Nanobody design against a Runella response regulator

Target, a response regulator from Runella: MKNEKVNIFYIDDDADDRMLFEEALAEVDKSIALTALEDADELLYILDNPPPVPYLIFVDLNMPRKNGYQLLKEIKSNQSFRRFPVLILTTSAEEEAIENARLLGANAFITKPSNFASLKAILNKCLKLDWNIASPHGFVIGAN

Starting nanobody (both chains numbered sequentially): EVQLVESGGGLVQAGGSLRLSCVASGIIDDDDLMAWYRQPPGNERDWVATILDEDSAYADSVKGRFTVSRDNAKNTLYLQMNSLEPEDTATYYCWDILLEIWGQGTLVTVSS

Here is the predicted structure of the unmutated complex.
Amino acid sequence: MKNEKVNIFYIDDDADDRMLFEEALAEVDKSIALTALEDADELLYILDNPPPVPYLIFVDLNMPRKNGYQLLKEIKSNQSFRRFPVLILTTSAEEEAIENARLLGANAFITKPSNFASLKAILNKCLKLDWNIASPHGFVIGAN
Amino acid sequence: EVQLVESGGGLVQAGGSLRLSCVASGIIDDDDLMAWYRQPPGNERDWVATILDEDSAYADSVKGRFTVSRDNAKNTLYLQMNSLEPEDTATYYCWDILLEIWGQGTLVTVSS
Repeated sequence: MKNEKVNIFYIDDDADDRMLFEEALAEVDKSIALTALEDADELLYILDNPPPVPYLIFVDLNMPRKNGYQLLKEIKSNQSFRRFPVLILTTSAEEEAIENARLLGANAFITKPSNFASLKAILNKCLKLDWNIASPHGFVIGAN
Repeated sequence: EVQLVESGGGLVQAGGSLRLSCVASGIIDDDDLMAWYRQPPGNERDWVATILDEDSAYADSVKGRFTVSRDNAKNTLYLQMNSLEPEDTATYYCWDILLEIWGQGTLVTVSS
């Protein structure tokens, strides 16, 4: 059975959050490639100039210049990009943020956990889900 | 530059109805993400409803009573408020989520 390298994208302007995500992902599965970016337009440029295809795209909502809502809309409105699962990973837990992300076509909503073990648990769960099945899980994903 | 102008607020008795309007000056995308918020006297702004195309979402506090709608030909966002209660008293704002632009607000007062 062939194993192809899984590629994960993470877009967040916070360098500490990018570092923690990278460390957590490596502990979950060191064979997974990560493309961590700080800017939404950089991601859109990369997707348009075919580098490794992302298995999952994690997006923070709170970013300067082009926020995560704008990025989510651009990904889901583009015929070539809308097939990529987009998971919101953000500090907000507000009803509004969850519903706005759902309306824009996000595949899941995750509130950033307060500790490293929970972040690893969330990443492991996301990697095990089948994103080709309509609603195989609840929209909001937690560590448990 | 896009500007949002709310109107339709006023004084209404409990159990009554009002329709708020928010007119956008300038060009906005038909599929822009638009929302209504409200700020009760002395409190923080609370989310009320969001609309994208024909899909909408509502805060639990207004579900079944309020309806958000949009007329793209008129660049206008509406909020139909039914079965109003005194706790619905607030300044109501429209908000373009993607452009991050607020309107000036329109006051709704619901008397018992």

All structures and outcomes were computed rather than measured, with each effect resting on a prediction model's score for the interface.

Trial 1. The binder swaps L33G and E100D ranked far below the starting design. The binder's Leu33, in CDR1, had rested against target Asn100, Leu103 and Leu104, while its Glu100, in CDR3, had hydrogen-bonded to target Asn67. The variant could not be placed reliably. Glycine probably left the nonpolar patch uncovered, although the shorter aspartate may also have mattered.

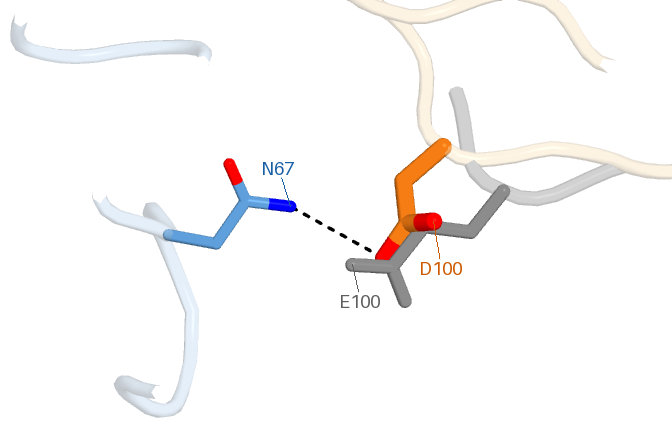
E100D near target Asn67, with the old side chain gray, the new one orange and the target blue. The close-ups each come from a single predicted structure, whose polar contacts are dashed; a bond that most other predictions lack is treated as absent in the text.

Trial 2. With L33H and L52W, the nanobody underperformed the start in silico by a wide margin. Both binder leucines had touched target Leu104, and no dependable pose emerged for their replacements. A polar histidine and a bulky tryptophan may have fitted that surface poorly.

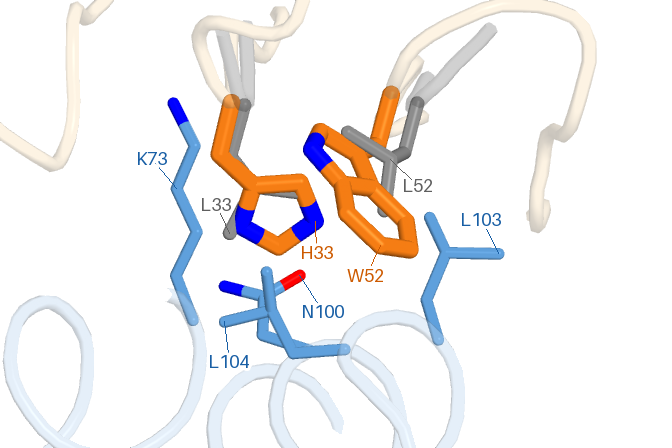
L33H and L52W with target Lys73, Asn100, Leu103 and Leu104.

Trial 3. L33M and I97Y gave a design expected to be a stronger binder than the start, and both swaps were kept. Binder Met33 retained contact with target Asn100 and Leu104, though not Leu103. In CDR3, Tyr97 lay against target Tyr69, as isoleucine had, and added hydrogen bonds to target Glu96 and Asn100. These bonds plausibly outweighed the contacts lost elsewhere, binder Ala57 with target Glu99 and binder Leu98 with target Tyr69, but neither swap was tested alone.

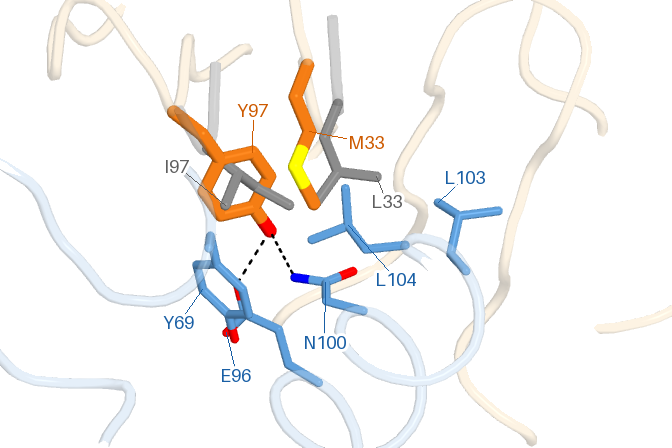
I97Y and L33M with target Tyr69, Glu96, Asn100, Leu103 and Leu104.

Trial 4. L52I with Y97K was far inferior by the score to the best design so far. Binder Lys97 stayed against target Tyr69 and formed a salt bridge with Glu96, but lost the hydrogen bond to target Asn100. In CDR2, Ile52 touched target Leu103 and Leu104 without reaching Lys73 as leucine had. The new charge pair apparently could not cover these losses.

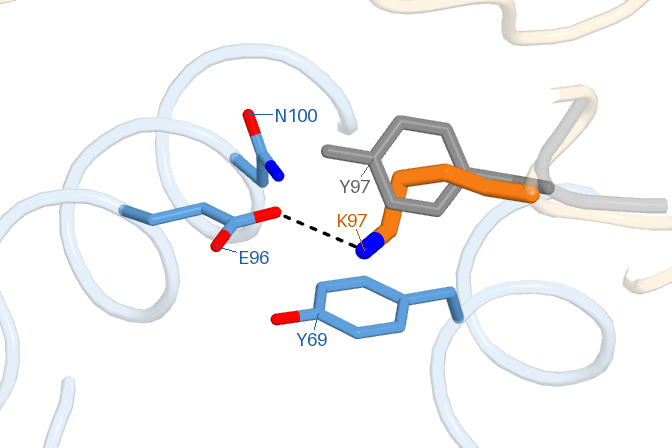
Y97K with target Tyr69, Glu96 and Asn100.

Trial 5. Swapping in D31Y and Y97E produced what was expected to be a much weaker binder. Binder Asp31 had formed a salt bridge with target Lys73, whereas Tyr31 found no lasting partner. Binder Glu97 still met target Tyr69, but replaced tyrosine's hydrogen bonds with a negative charge near target Glu96. Lost attraction and added repulsion probably both contributed.

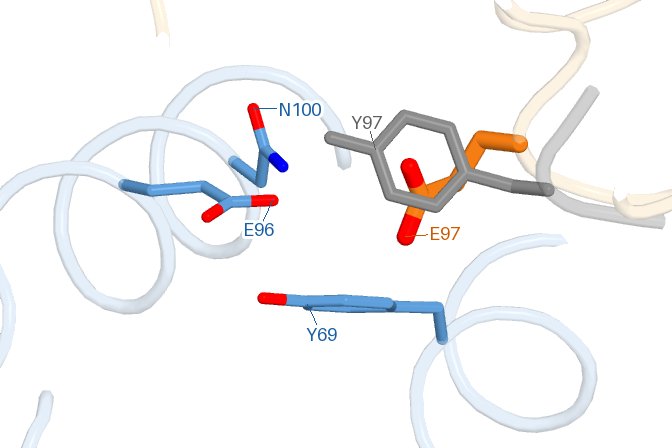
Y97E beside target Tyr69, Glu96 and Asn100.

Trial 6. L52Y and Y58L outperformed the trial 3 design in silico and were carried forward. Binder Tyr52 lay against target Lys73 and Leu104, where leucine had also touched Leu103, and binder Ala57 regained target Glu99. Binder residue 58 only grazed target Glu95 before and after. A tyrosine ring may suit a surface formed by leucine and the carbon chain of lysine, but the contacts did not show which swap helped.

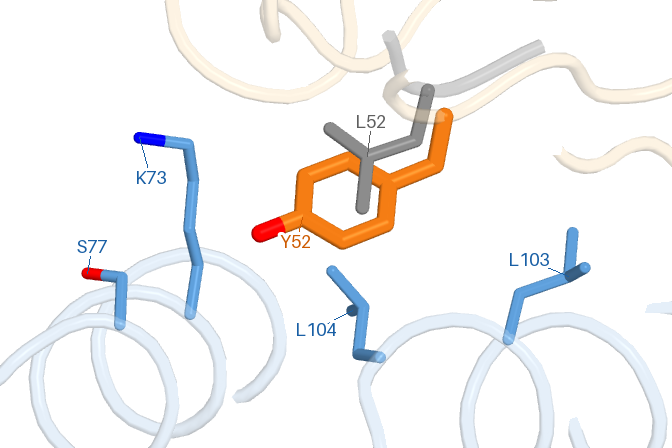
L52Y with target Lys73, Ser77, Leu103 and Leu104.

Trial 7. The pair D55F and Y97I ranked lower than the best design so far. Binder Ile97 kept target Tyr69 but gave up the hydrogen bonds to target Glu96 and Asn100 and a backbone hydrogen bond with Asn67. Binder Phe55, like aspartate, merely brushed target Leu103. Binder Met33 and Leu98 gained contacts with target Leu103 and Tyr69, respectively, which suggested that extra nonpolar contact was no substitute for the polar bonds.

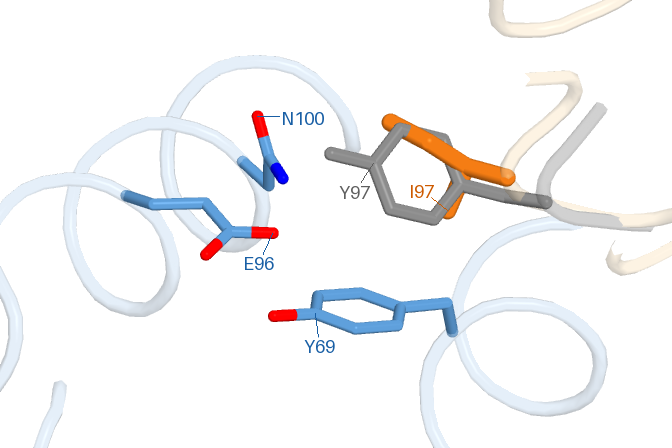
Y97I with target Tyr69, Glu96 and Asn100.

Trial 8. After L58I and E100N, the design was far inferior by the score. The binder's Glu100 had hydrogen-bonded to target Asn67, while the shorter asparagine only skimmed target Arg65, Asn67 and Gln70. Binder residue 58 remained at the fringe of target Glu95. The lost bond may have contributed, but the contacts did not account for so large a drop.

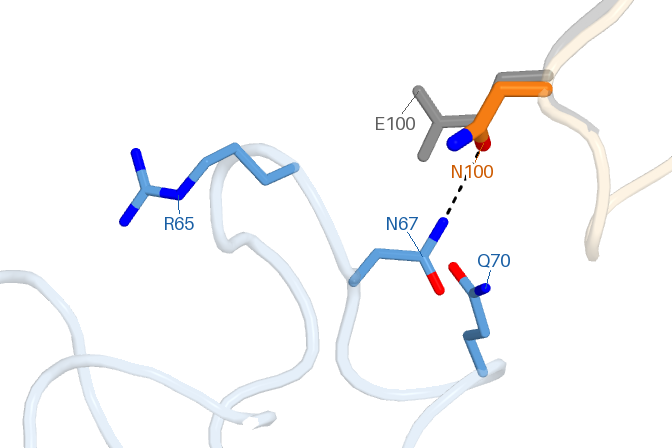
E100N near target Arg65, Asn67 and Gln70.

Trial 9. D29Y with Y52R underperformed in silico. Binder residue 29 had no consistent target partner in either form. Binder Arg52 kept target Leu104 and hydrogen-bonded to the backbone of Leu103, but left Lys73, against which binder Asp31 now settled. A positive side chain may have been less welcome near that lysine than a neutral ring.

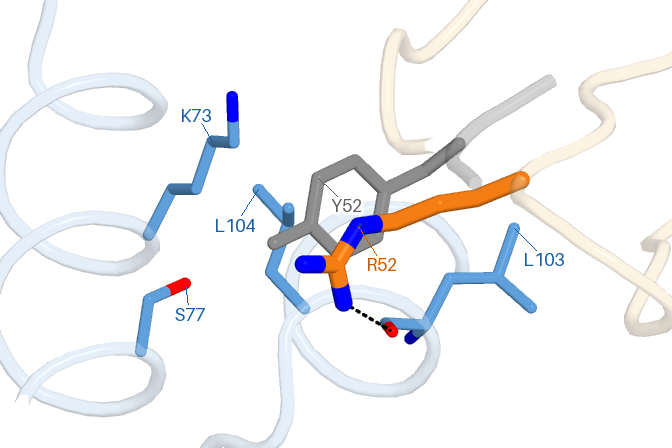
Y52R with target Lys73, Ser77, Leu103 and Leu104.

Trial 10. D53L and L98D ranked higher than the trial 6 design, and this variant became the best design so far. Binder Leu98 had leaned on target Gln70 and Lys73, whereas Asp98 formed a salt bridge with that lysine. Binder Asp31 also gained a backbone hydrogen bond to it. Binder residue 53 made no persistent contact either way, so a second carboxylate at the lysine was the likelier explanation, though it was not isolated.

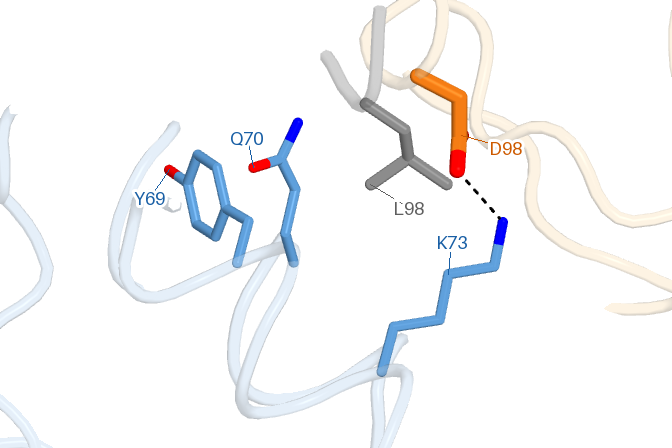
L98D with target Tyr69, Gln70 and Lys73.

Trial 11. Introducing D32F and Y97R was expected to give a weaker binder. Binder Arg97 kept target Tyr69 and paired with Glu96 but, like lysine earlier, missed target Asn100. Binder residue 32 stayed marginal to target Lys73. The salt bridge from binder Asp31 to that lysine disappeared, as did the contact of binder Met33 with target Tyr69, suggesting that the disturbance spread beyond the swapped positions.

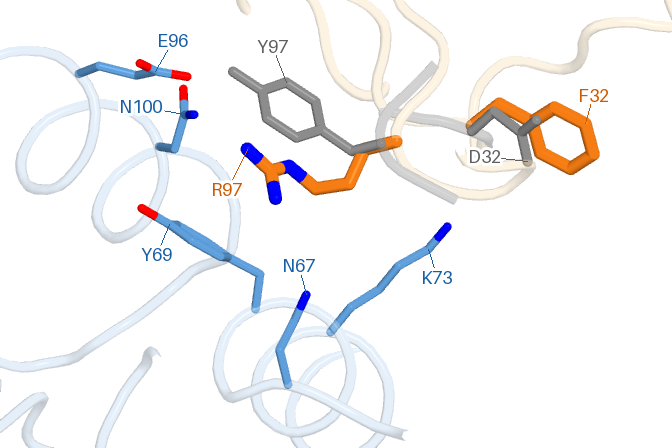
Y97R and D32F with target Asn67, Tyr69, Lys73, Glu96 and Asn100.

Trial 12. D32N and E100G ranked about level with the best design so far and were not adopted. Binder Asn32 grazed target Lys73 just as aspartate had. By this stage binder Glu100 only brushed target Asn67 and Gln70, without the hydrogen bond it had held going into trial 8. That may explain why glycine, which made no stable contact, was tolerated.

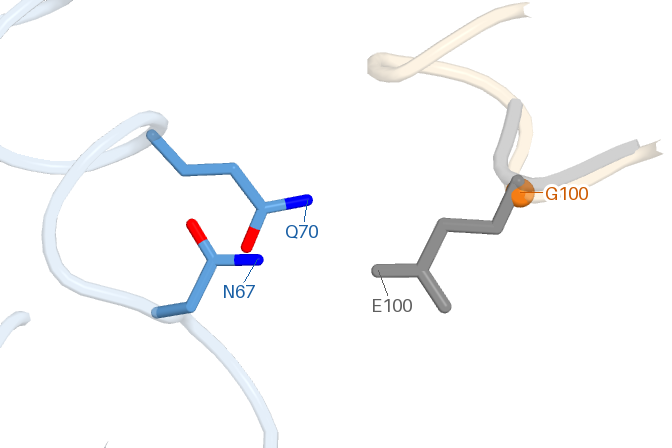
E100G near target Asn67 and Gln70.

Trial 13. The swaps M33Y and Y52W proved inferior by the score. Binder Met33 had spanned target Tyr69, Asn100 and Leu104, but Tyr33 reached only Leu104, and binder Tyr97 lost target Tyr69. Binder Trp52 met the same target residues as tyrosine, namely Lys73, Leu103 and Leu104. A rigid ring at position 33 perhaps fitted less well than flexible methionine, although crowding by tryptophan could not be excluded.

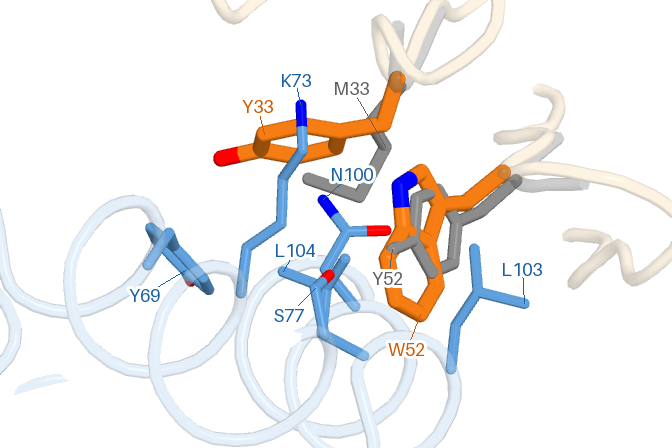
M33Y and Y52W with target Tyr69, Lys73, Asn100, Leu103 and Leu104.

Trial 14. A57L and Y97L underperformed heavily in silico. Binder Leu57 touched target Glu99 and Leu103, as alanine had. Binder Leu97 sat against target Tyr69 and Gln70 but had no hydroxyl to offer target Glu96 and Asn100. Binder Asp31 also lost its salt bridge, and binder Met33 parted from target Tyr69. New contacts, binder Asp55 against target Leu103 and a hydrogen bond from binder Glu100 to target Gln70, apparently fell well short of compensating.

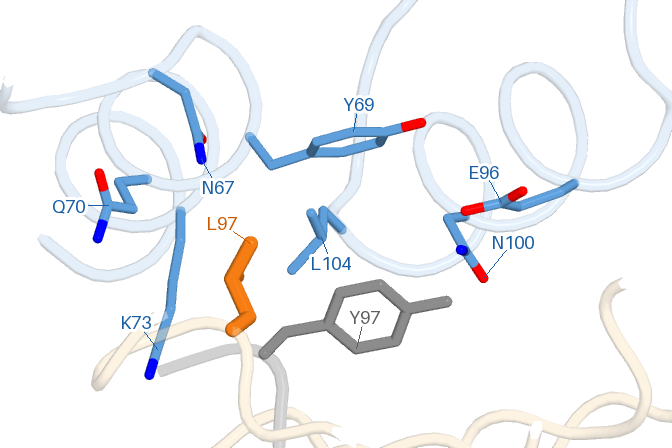
Y97L with target residues including Tyr69, Gln70, Glu96 and Asn100.

Trial 15. With M33Y and D98Y, the nanobody was expected to be a far weaker binder. Binder Tyr98 lost the salt bridge to target Lys73 and found no steady replacement. Binder Tyr33 again kept only target Leu104, while binder Tyr97 lost target Tyr69 and binder Ala57 lost target Glu99 and Leu103. The steeper fall than in trial 13, which shared M33Y, was consistent with a role for the acid at position 98.

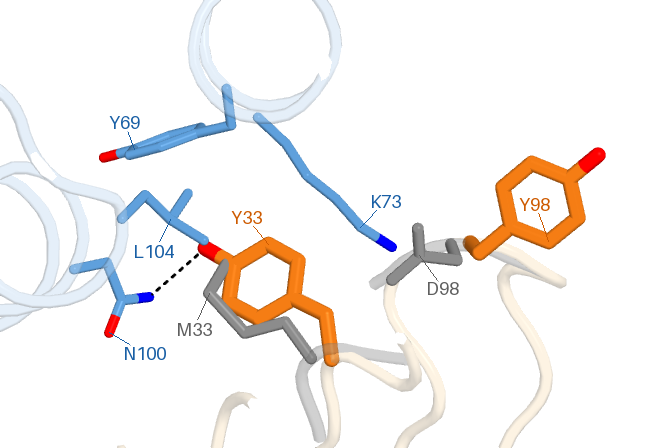
M33Y and D98Y with target Tyr69, Lys73, Asn100 and Leu104.

Trial 16. M33R together with D98W ranked far lower than the best design so far. The predicted placement was too uncertain to read new contacts. Binder Arg33 would presumably have brought a charge against target Tyr69 and Leu104, and binder Trp98 could not have kept the salt bridge with target Lys73.

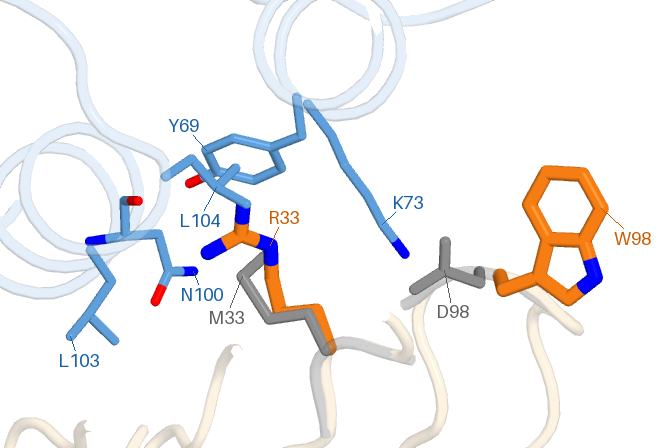
D98W and M33R laid onto the earlier design's pose, with target Tyr69, Lys73, Asn100, Leu103 and Leu104.

The best design overall came from trial 10 and carried L33M, L52Y, D53L, Y58L, I97Y and L98D. It ranked far above the start, and its interface was predicted with confidence.

Final nanobody: EVQLVESGGGLVQAGGSLRLSCVASGIIDDDDMMAWYRQPPGNERDWVATIYLEDSALADSVKGRFTVSRDNAKNTLYLQMNSLEPEDTATYYCWDYDLEIWGQGTLVTVSS

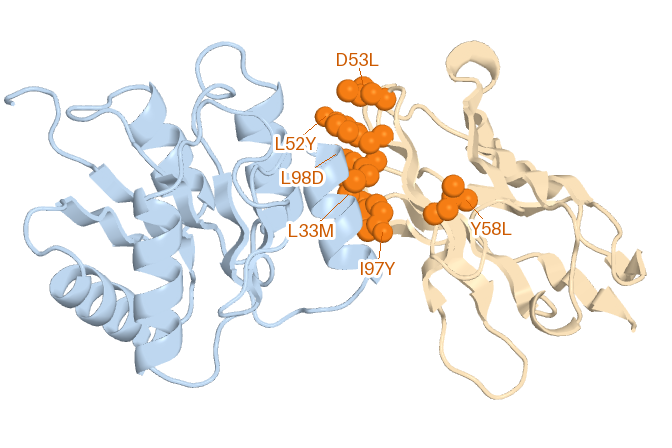
The final complex, with the target pale blue, the binder pale orange and side chains that differ from the start as orange spheres.

For this target, the predictions favored tyrosine at binder position 97, where it rested on target Tyr69 and hydrogen-bonded to target Glu96 and Asn100. They favored acids at binder positions 31 and 98, both paired with target Lys73. Around target Leu103 and Leu104, they favored a flexible nonpolar side chain, methionine, at binder position 33 and tyrosine at 52. Swaps were always paired, so these preferences remain inferences.

Unchanged binder residues completed the modelled interface. Tyr37 and Thr50 hydrogen-bonded to target Glu96 and Asn100, respectively, Trp47 covered target Glu95, Glu96 and Glu99, and Ala57 met target Glu99 and Leu103. Binder Asp60 made a backbone hydrogen bond with target Glu95 despite their like charges.

The predictions disfavored binders with charged or aliphatic residues at 97, aromatics in place of the acids at 31 and 98, glycine, rings or arginine at 33, and isoleucine, arginine or tryptophan at 52.